# An antibody Fv against a Cro/CI family regulator

The target was a Cro/CI family transcriptional regulator from Phenylobacterium sp., possibly one domain of it: MQRSMLLSLPKETSVNIDTAIQAVGGKAALARKLGVTHQAVCLWSSQGYAPPQRAIQIAELSGVPGIALVSPTFRQMVHALMGD

The starting binder was an antibody Fv: VH: EVQLQQSGPELVQPGASVKISCKTSGYDITESDMHWVKQSHGKSLEWIGGIDPYDGDTSYKQSFKDKATLTVDKSSSTAYMELNSLTSEDSAVYYCATLPPRYWGQGTLVTVSA VL: DILLTQSPAILSVSPGERVSFSCRASQSIYKNLHWFQQRINGSPRLLIEYATKSASGIPSRFSGSGSGTDFTLTINSVESEDIADYYCQQGLNFPWTFGSGTKLEIK

In silico complex, binder last:
Amino acid sequence: MQRSMLLSLPKETSVNIDTAIQAVGGKAALARKLGVTHQAVCLWSSQGYAPPQRAIQIAELSGVPGIALVSPTFRQMVHALMGD
Amino acid sequence: EVQLQQSGPELVQPGASVKISCKTSGYDITESDMHWVKQSHGKSLEWIGGIDPYDGDTSYKQSFKDKATLTVDKSSSTAYMELNSLTSEDSAVYYCATLPPRYWGQGTLVTVSA
Amino acid sequence: DILLTQSPAILSVSPGERVSFSCRASQSIYKNLHWFQQRINGSPRLLIEYATKSASGIPSRFSGSGSGTDFTLTINSVESEDIADYYCQQGLNFPWTFGSGTKLEIK
């Protein structure tokens, strides 16, 4: 009951940047595949999102939808622009 | 050629601890997280947890949080899993595995004598 | 936890036949489904990652398909060396989970 009030995303499976990091083999693995530092990936994990250009790359690598990997503010903007 | 070489079989008494090693070669151990999987009699596979070898960050299945401890020694390219307070329920084959690519160790049989 | 249901429990086929293994997830895992082969006394061997991508060195007779909740591993012409247990695994959310396996037997 209370859990359903916490979700604004599709009910099926909750995913985020950590999901994608795990799916590709961890922070160091993602950093190598993107050509960024381990510290950059740590930042994305701690803040809960990646920059939009990186989110596209991470989505391709991990199979996690890119919209789940971007900031809440950016996601709201995309939804508004797409008439959602 | 990637290889994950695990330590040999263990026969231990209830209440003891064991520490299983997983030595890597053919890749840099920091390139991917290391994961541990239990295969019980009857062939069910169960994820125990994983460790980021770069900074030692760990994740555990809830049922293993008080049972297993994952560590890594980067200088020896070796990951470890320690299982404590062993019971007959802990008798199984234990694997280390990378993600991705998913390379698996040969397995370590742990037998807890009744 | 995401439950993976594999069916059937046992497949018994003749050499050269086409065989398909089913794995169904209790909720969408997108394409985060991986297939493993385990021969008797062996460790698991990755066959297919991300539902459809063949692992390095895997014979072309193995292929994977599906997304969301329904996934299939196919061997288009079974060989005697394919006698093994086959497992699916979701790598999307912790705890990662495995199916109970399908045993392939050759008549």

Numbering runs sequentially along each chain; H: marks heavy-chain residues, L: marks light-chain residues, and target residues have no prefix. Every structure here was predicted, and every binding outcome was inferred from those structures, never measured.

The site had two sides. The heavy chain lay over the loop at G25 and the helical residues K27, R32 and H38. The light chain covered the loop at T13 and V15, the helix carrying T19, Q22 and A23, and the stretch from S62 to P65.

## CDR-H2 and the light-chain loops

We began with H:D52→L, which was predicted to bind far more loosely than the starting design. This CDR-H2 aspartate had hydrogen-bonded to H38. Leucine is similar in size but cannot make that bond, and the candidate had no reliable pose, suggesting that a polar group mattered here.

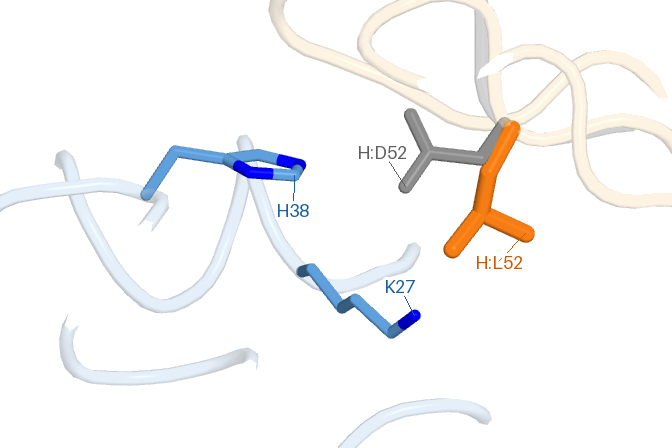
H:D52→L near target K27 and H38, overlaid on the earlier pose, with the old side chain gray, the new one orange and the target blue. Only one of the repeated predictions is pictured each time, with dashes for its possible hydrogen bonds; a bond that most other predictions lack is treated as absent in the text.

L:Y30→M/L:L92→S strongly disfavored binding in the prediction. L:Y30, in CDR-L1, had rested against V15 and P65, while L:L92, in CDR-L3, covered T13, V15 and T19. No convincing pose remained. Removing a ring and shortening a leucine probably stripped the cover from V15, though we could not apportion the blame.

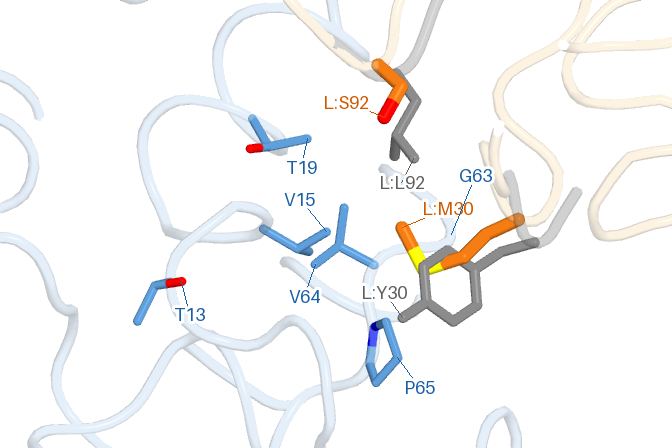
L:Y30→M/L:L92→S beside target T13, V15, T19 and P65.

What H:D28→Y/L:Y50→W did to predicted binding was essentially nothing. Position H:28 had only grazed R32, and tyrosine found no lasting contact there. In CDR-L2, tryptophan still leaned on S62 but lost the tyrosine's hydrogen bond to the A23 backbone. New heavy-chain bonds to the G25 and A28 backbones may have offset this and other losses.

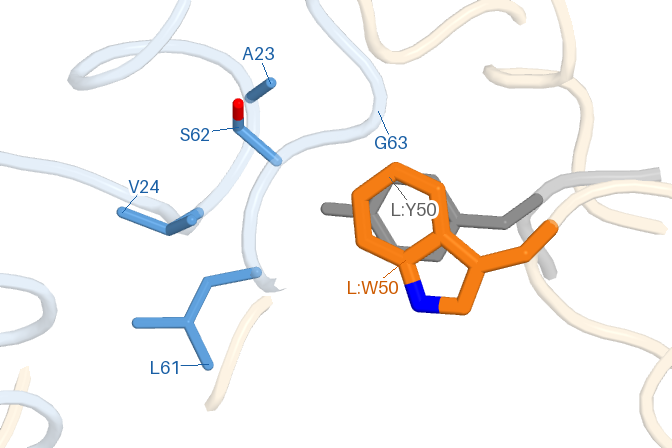
L:Y50→W near target A23 and S62.

With H:D52→G, the modelled binder was far looser than the best design so far, still our starting one. Again the H38 bond was impossible and the pose uncertain. Since glycine adds no bulk, crowding could not explain both replacements; the missing aspartate was the common factor.

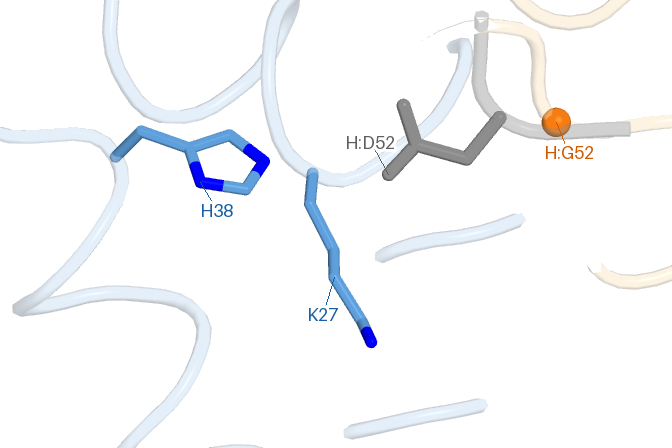
H:D52→G near target K27 and H38.

L:N32→V/L:G91→Y had a neutral influence on computed binding. The pose shifted, and valine met T19 where asparagine had bonded to the S62 backbone. The new tyrosine only brushed Q22. H:L99 gained contact with Q22 and G25, while L:Y50 lost its bond to A23, so this looked like an even trade.

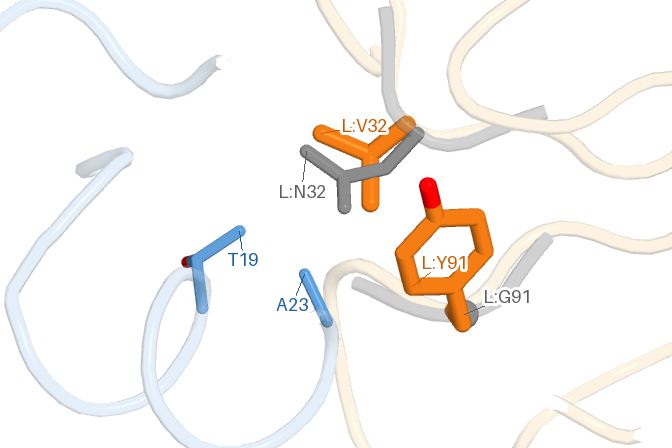
L:N32→V/L:G91→Y near target T19 and A23, with the old binder overlaid on the new pose.

## K27, G25 and the stretch from A59 to G63

The effect of H:D55→E was to improve predicted binding. This CDR-H2 aspartate had scarcely reached K27 and H38. Glutamate, one methylene longer, formed a salt bridge with K27 and lay against H38, even as H:D52 lost its bond to that histidine. The charge apparently suited the site and needed more reach. We carried this replacement forward.

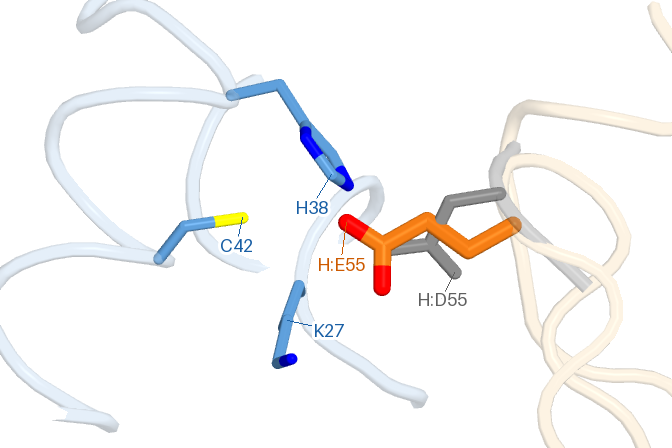
H:D55→E with target K27, H38 and C42.

L:N32→V, now alone, was predicted to bind more loosely than the best design so far. The asparagine amide had been bonding to the backbone of S62 and G63, whereas valine could only rest against A23 and G63. L:K53 gained a salt bridge and a backbone hydrogen bond with E60, but these seemingly did not compensate in this setting.

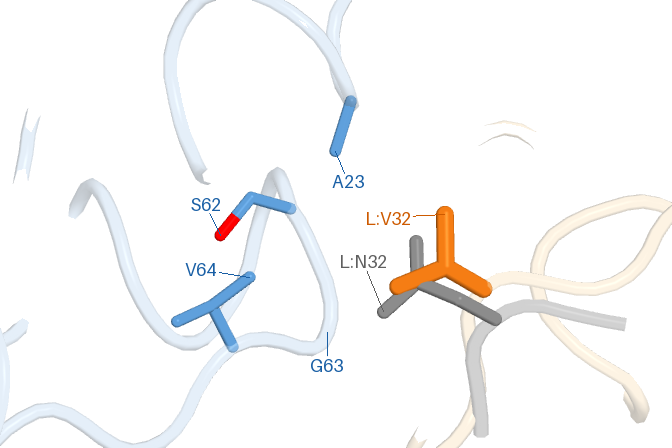
L:N32→V among target A23, S62 and G63.

H:L99→G, in CDR-H3, was neutral for modelled binding. Leucine and glycine both only skimmed V24 and G25, so there was probably little to lose. New hydrogen bonds from the CDR-L3 backbone to Q22 brought no evident benefit.

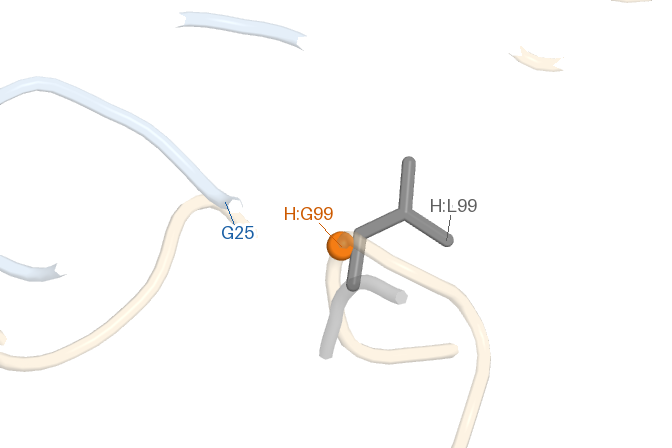
H:L99→G beside target G25.

What L:K31→R did was improve computed binding. In CDR-L1, lysine had hardly met G63, but arginine hydrogen-bonded to the backbone of A59 and E60. Carbonyls near the end of a helix often lack partners, and the long, multi-donor arginine side chain plausibly suited them. This became the best design so far, with H:E55 retained.

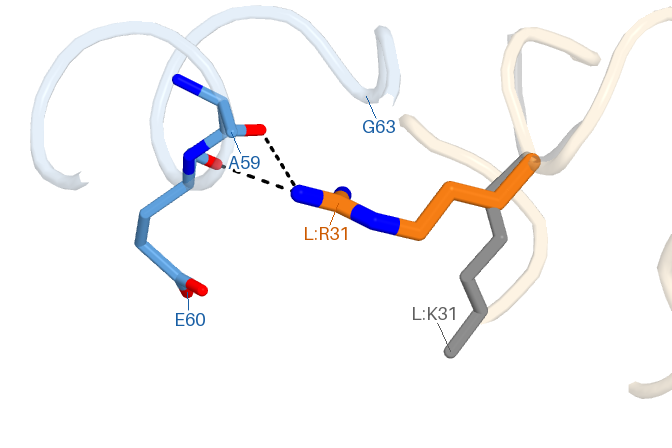
L:K31→R with target A59, E60 and G63.

## The light-chain face

L:R31→K/L:L92→Q was predicted to be far looser. The arginine's backbone bonds were given up, and no dependable pose emerged. However, the lysine merely restored the previous best design, which had docked well. That pointed to L:L92→Q for the lost pose, probably because a polar amide covered T13, V15 and T19 poorly.

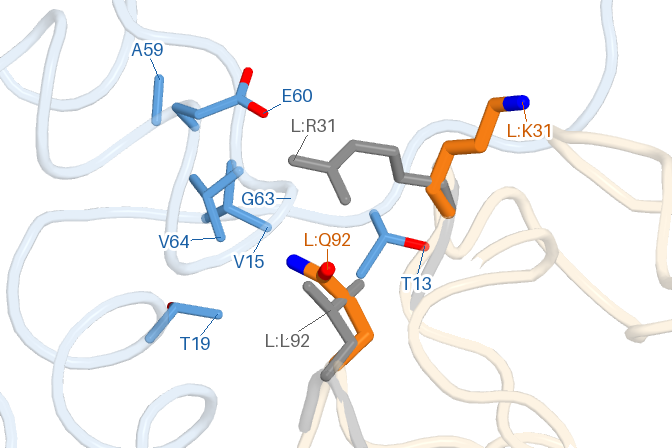
L:R31→K/L:L92→Q on the earlier pose, near target T13, V15, T19, A59 and E60.

L:N32→H heavily disfavored predicted binding. Asparagine had bonded to the S62 and G63 backbone, and with histidine the binder could not be placed with confidence. Histidine can also donate hydrogen bonds, so its larger, rigid ring may simply have fitted badly.

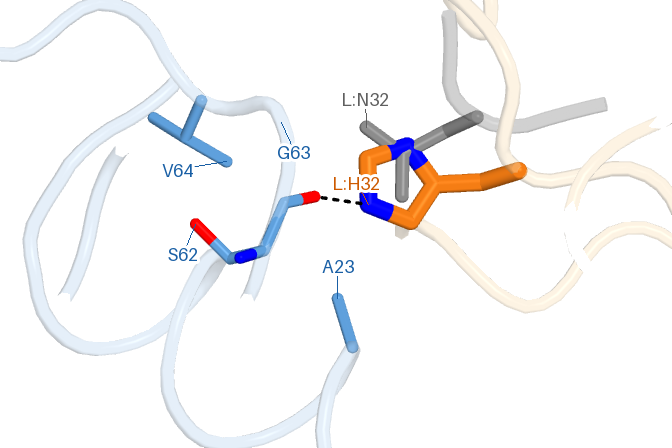
L:N32→H near target A23, S62 and G63.

The effect of L:Y30→K was to reduce modelled binding sharply. Tyrosine had been doing two jobs, covering V15 and P65 while bonding to the T13 backbone. The lysine candidate had no trustworthy pose. Like methionine earlier, lysine lacked the broad, flat ring that this nonpolar patch seemed to prefer.

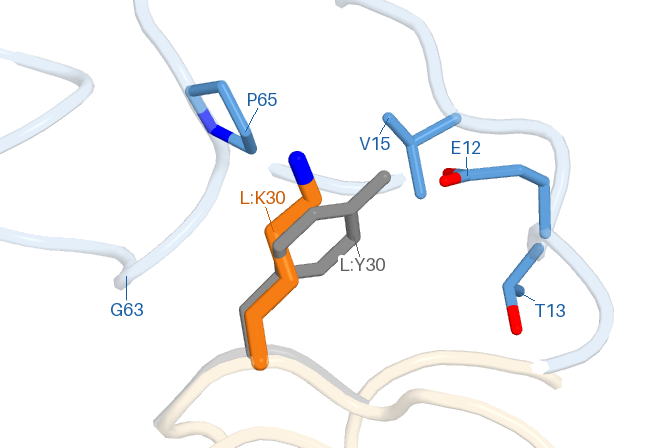
L:Y30→K on the earlier pose, near target T13, V15 and P65.

With L:Y50→W/L:G91→S, the binder was expected to be far looser. Tryptophan touched A23, V24 and S62 but gave up the tyrosine's bonds to the A23 and L61 backbone. Serine, like glycine, only grazed A23, while L:R31 lost its bond to A59 and L:L92 its contact with T13. Tryptophan had been tolerated in an earlier pairing, so we could not blame it alone.

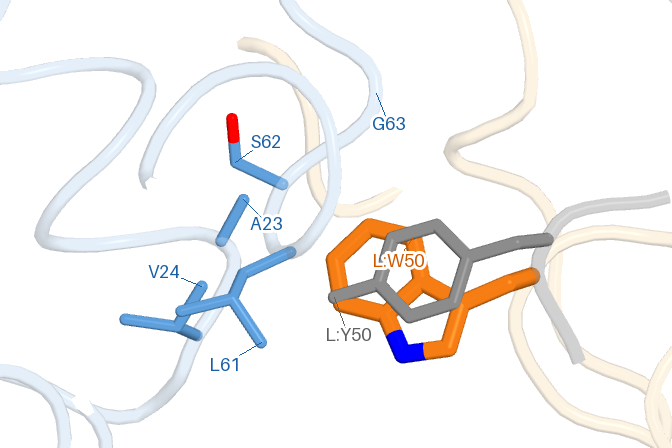
L:Y50→W among target A23, V24, L61 and S62.

H:Y54→F/L:S28→N was neutral in the prediction. Phenylalanine lay against H38 as tyrosine had, suggesting that the hydroxyl was dispensable. Position L:28 bonded to K11 and T13 through its own backbone, which asparagine did equally well.

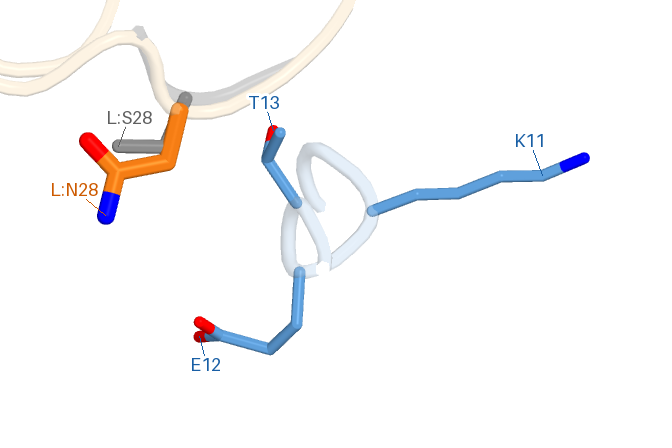
L:S28→N beside target K11, E12 and T13.

## The heavy-chain loops and the G25 region

What H:D33→F did to computed binding was reduce it greatly. This CDR-H1 position kept both its backbone bond and its packing with G25, and H:Y54 even gained contact with A28. The contacts did not explain the drop, though a bulky nonpolar ring may be awkward against such a backbone-rich surface.

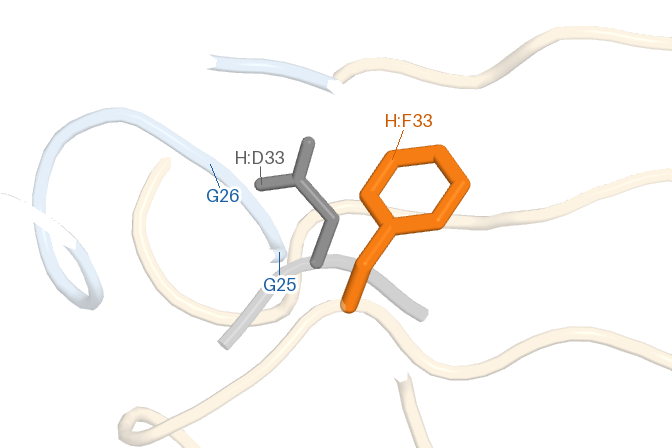
H:D33→F beside target G25 and G26.

H:D52→P was predicted to bind far more loosely, and it left no credible pose. By now the aspartate only brushed K27 and no longer bonded to H38. That bond therefore could not account for all three replacements here. The aspartate may also have supported the shape of CDR-H2, which proline could further distort.

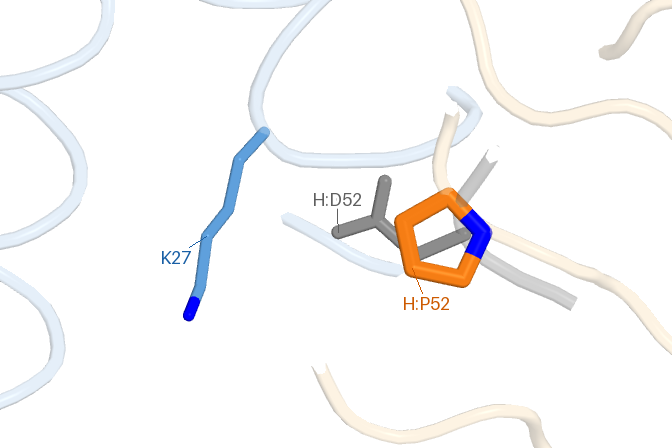
H:D52→P near target K27.

H:D33→N/L:N32→V favored predicted binding. The new asparagine kept the G25 contacts and added a hydrogen bond to Q22. Valine gave up the bonds to the S62 and G63 backbone and settled against G63. Meanwhile L:R31 gained a backbone bond with G63, L:K53 bonded to the E60 backbone, and L:W96 met Q22.

Valine alone had lowered predicted binding, but that was before L:R31 was present, and H:N33 was never tried alone. Neither replacement could claim the gain, and both entered the best design so far.

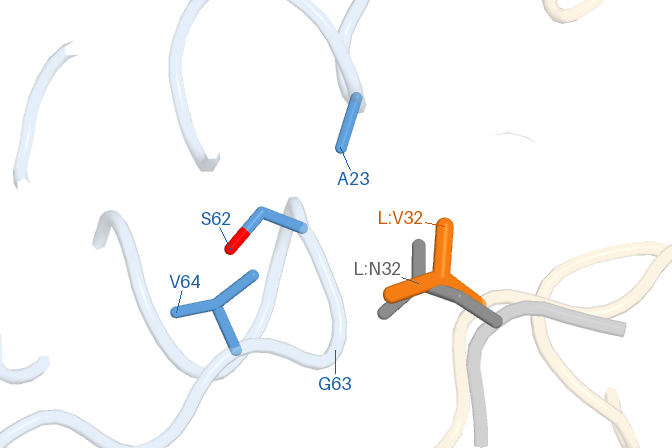
L:N32→V with target A23, S62, G63 and V64.

The effect of H:E31→D/H:R102→E on modelled binding was essentially nil. In CDR-H1, aspartate preserved the salt bridge with R32 and the backbone bond with A29. Position H:102 had no steady contact with either charge. The bond from H:N33 to Q22 disappeared while L:Y50 gained contact with L61, a caution against crediting that bond too much.

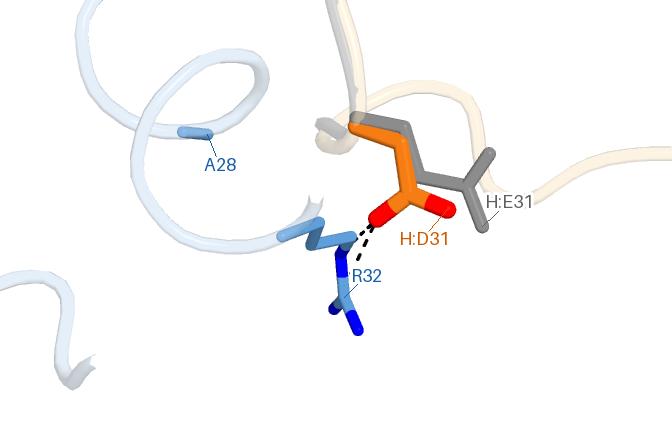
H:E31→D near target A28 and R32.

## The whole interface

The best design overall carried H:D33→N/H:D55→E/L:K31→R/L:N32→V: VH: EVQLQQSGPELVQPGASVKISCKTSGYDITESNMHWVKQSHGKSLEWIGGIDPYEGDTSYKQSFKDKATLTVDKSSSTAYMELNSLTSEDSAVYYCATLPPRYWGQGTLVTVSA VL: DILLTQSPAILSVSPGERVSFSCRASQSIYRVLHWFQQRINGSPRLLIEYATKSASGIPSRFSGSGSGTDFTLTINSVESEDIADYYCQQGLNFPWTFGSGTKLEIK

It was predicted to bind far better than the starting design, with a confidently modelled interface.

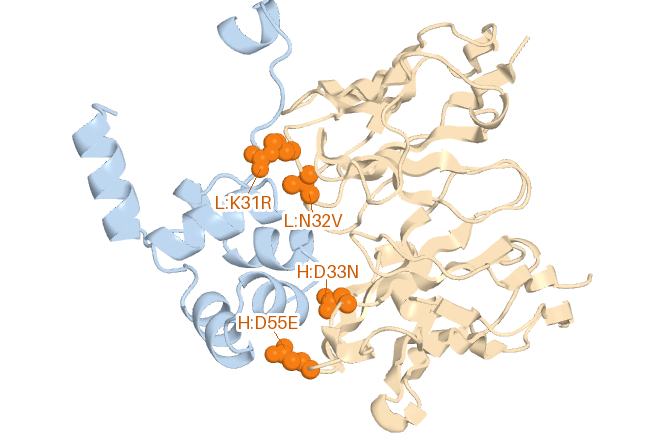
The final complex, with the target pale blue, the binder pale orange and the replaced side chains as orange spheres.

So what did this target want? On the heavy-chain side, the predictions favored acids facing its positive charges: glutamate at H:55 to reach K27, and either acid at H:31 for R32. They accepted tyrosine or phenylalanine at H:54 against H38, and favored a small polar residue at H:33 over G25. They also favored keeping H:D52, however slight its direct contact.

On the light-chain side, they favored L:Y30 and L:L92 as nonpolar cover around V15, and arginine at L:31 for the backbone near A59. Tyrosine was the safer choice at L:50. Position L:32 suited a compact residue, with valine favored only in the company of H:N33 and L:R31.

The things to avoid, by these predictions, were rings at H:33 or L:32, the loss of aspartate at H:52, and lysine or glutamine in place of the residues covering V15.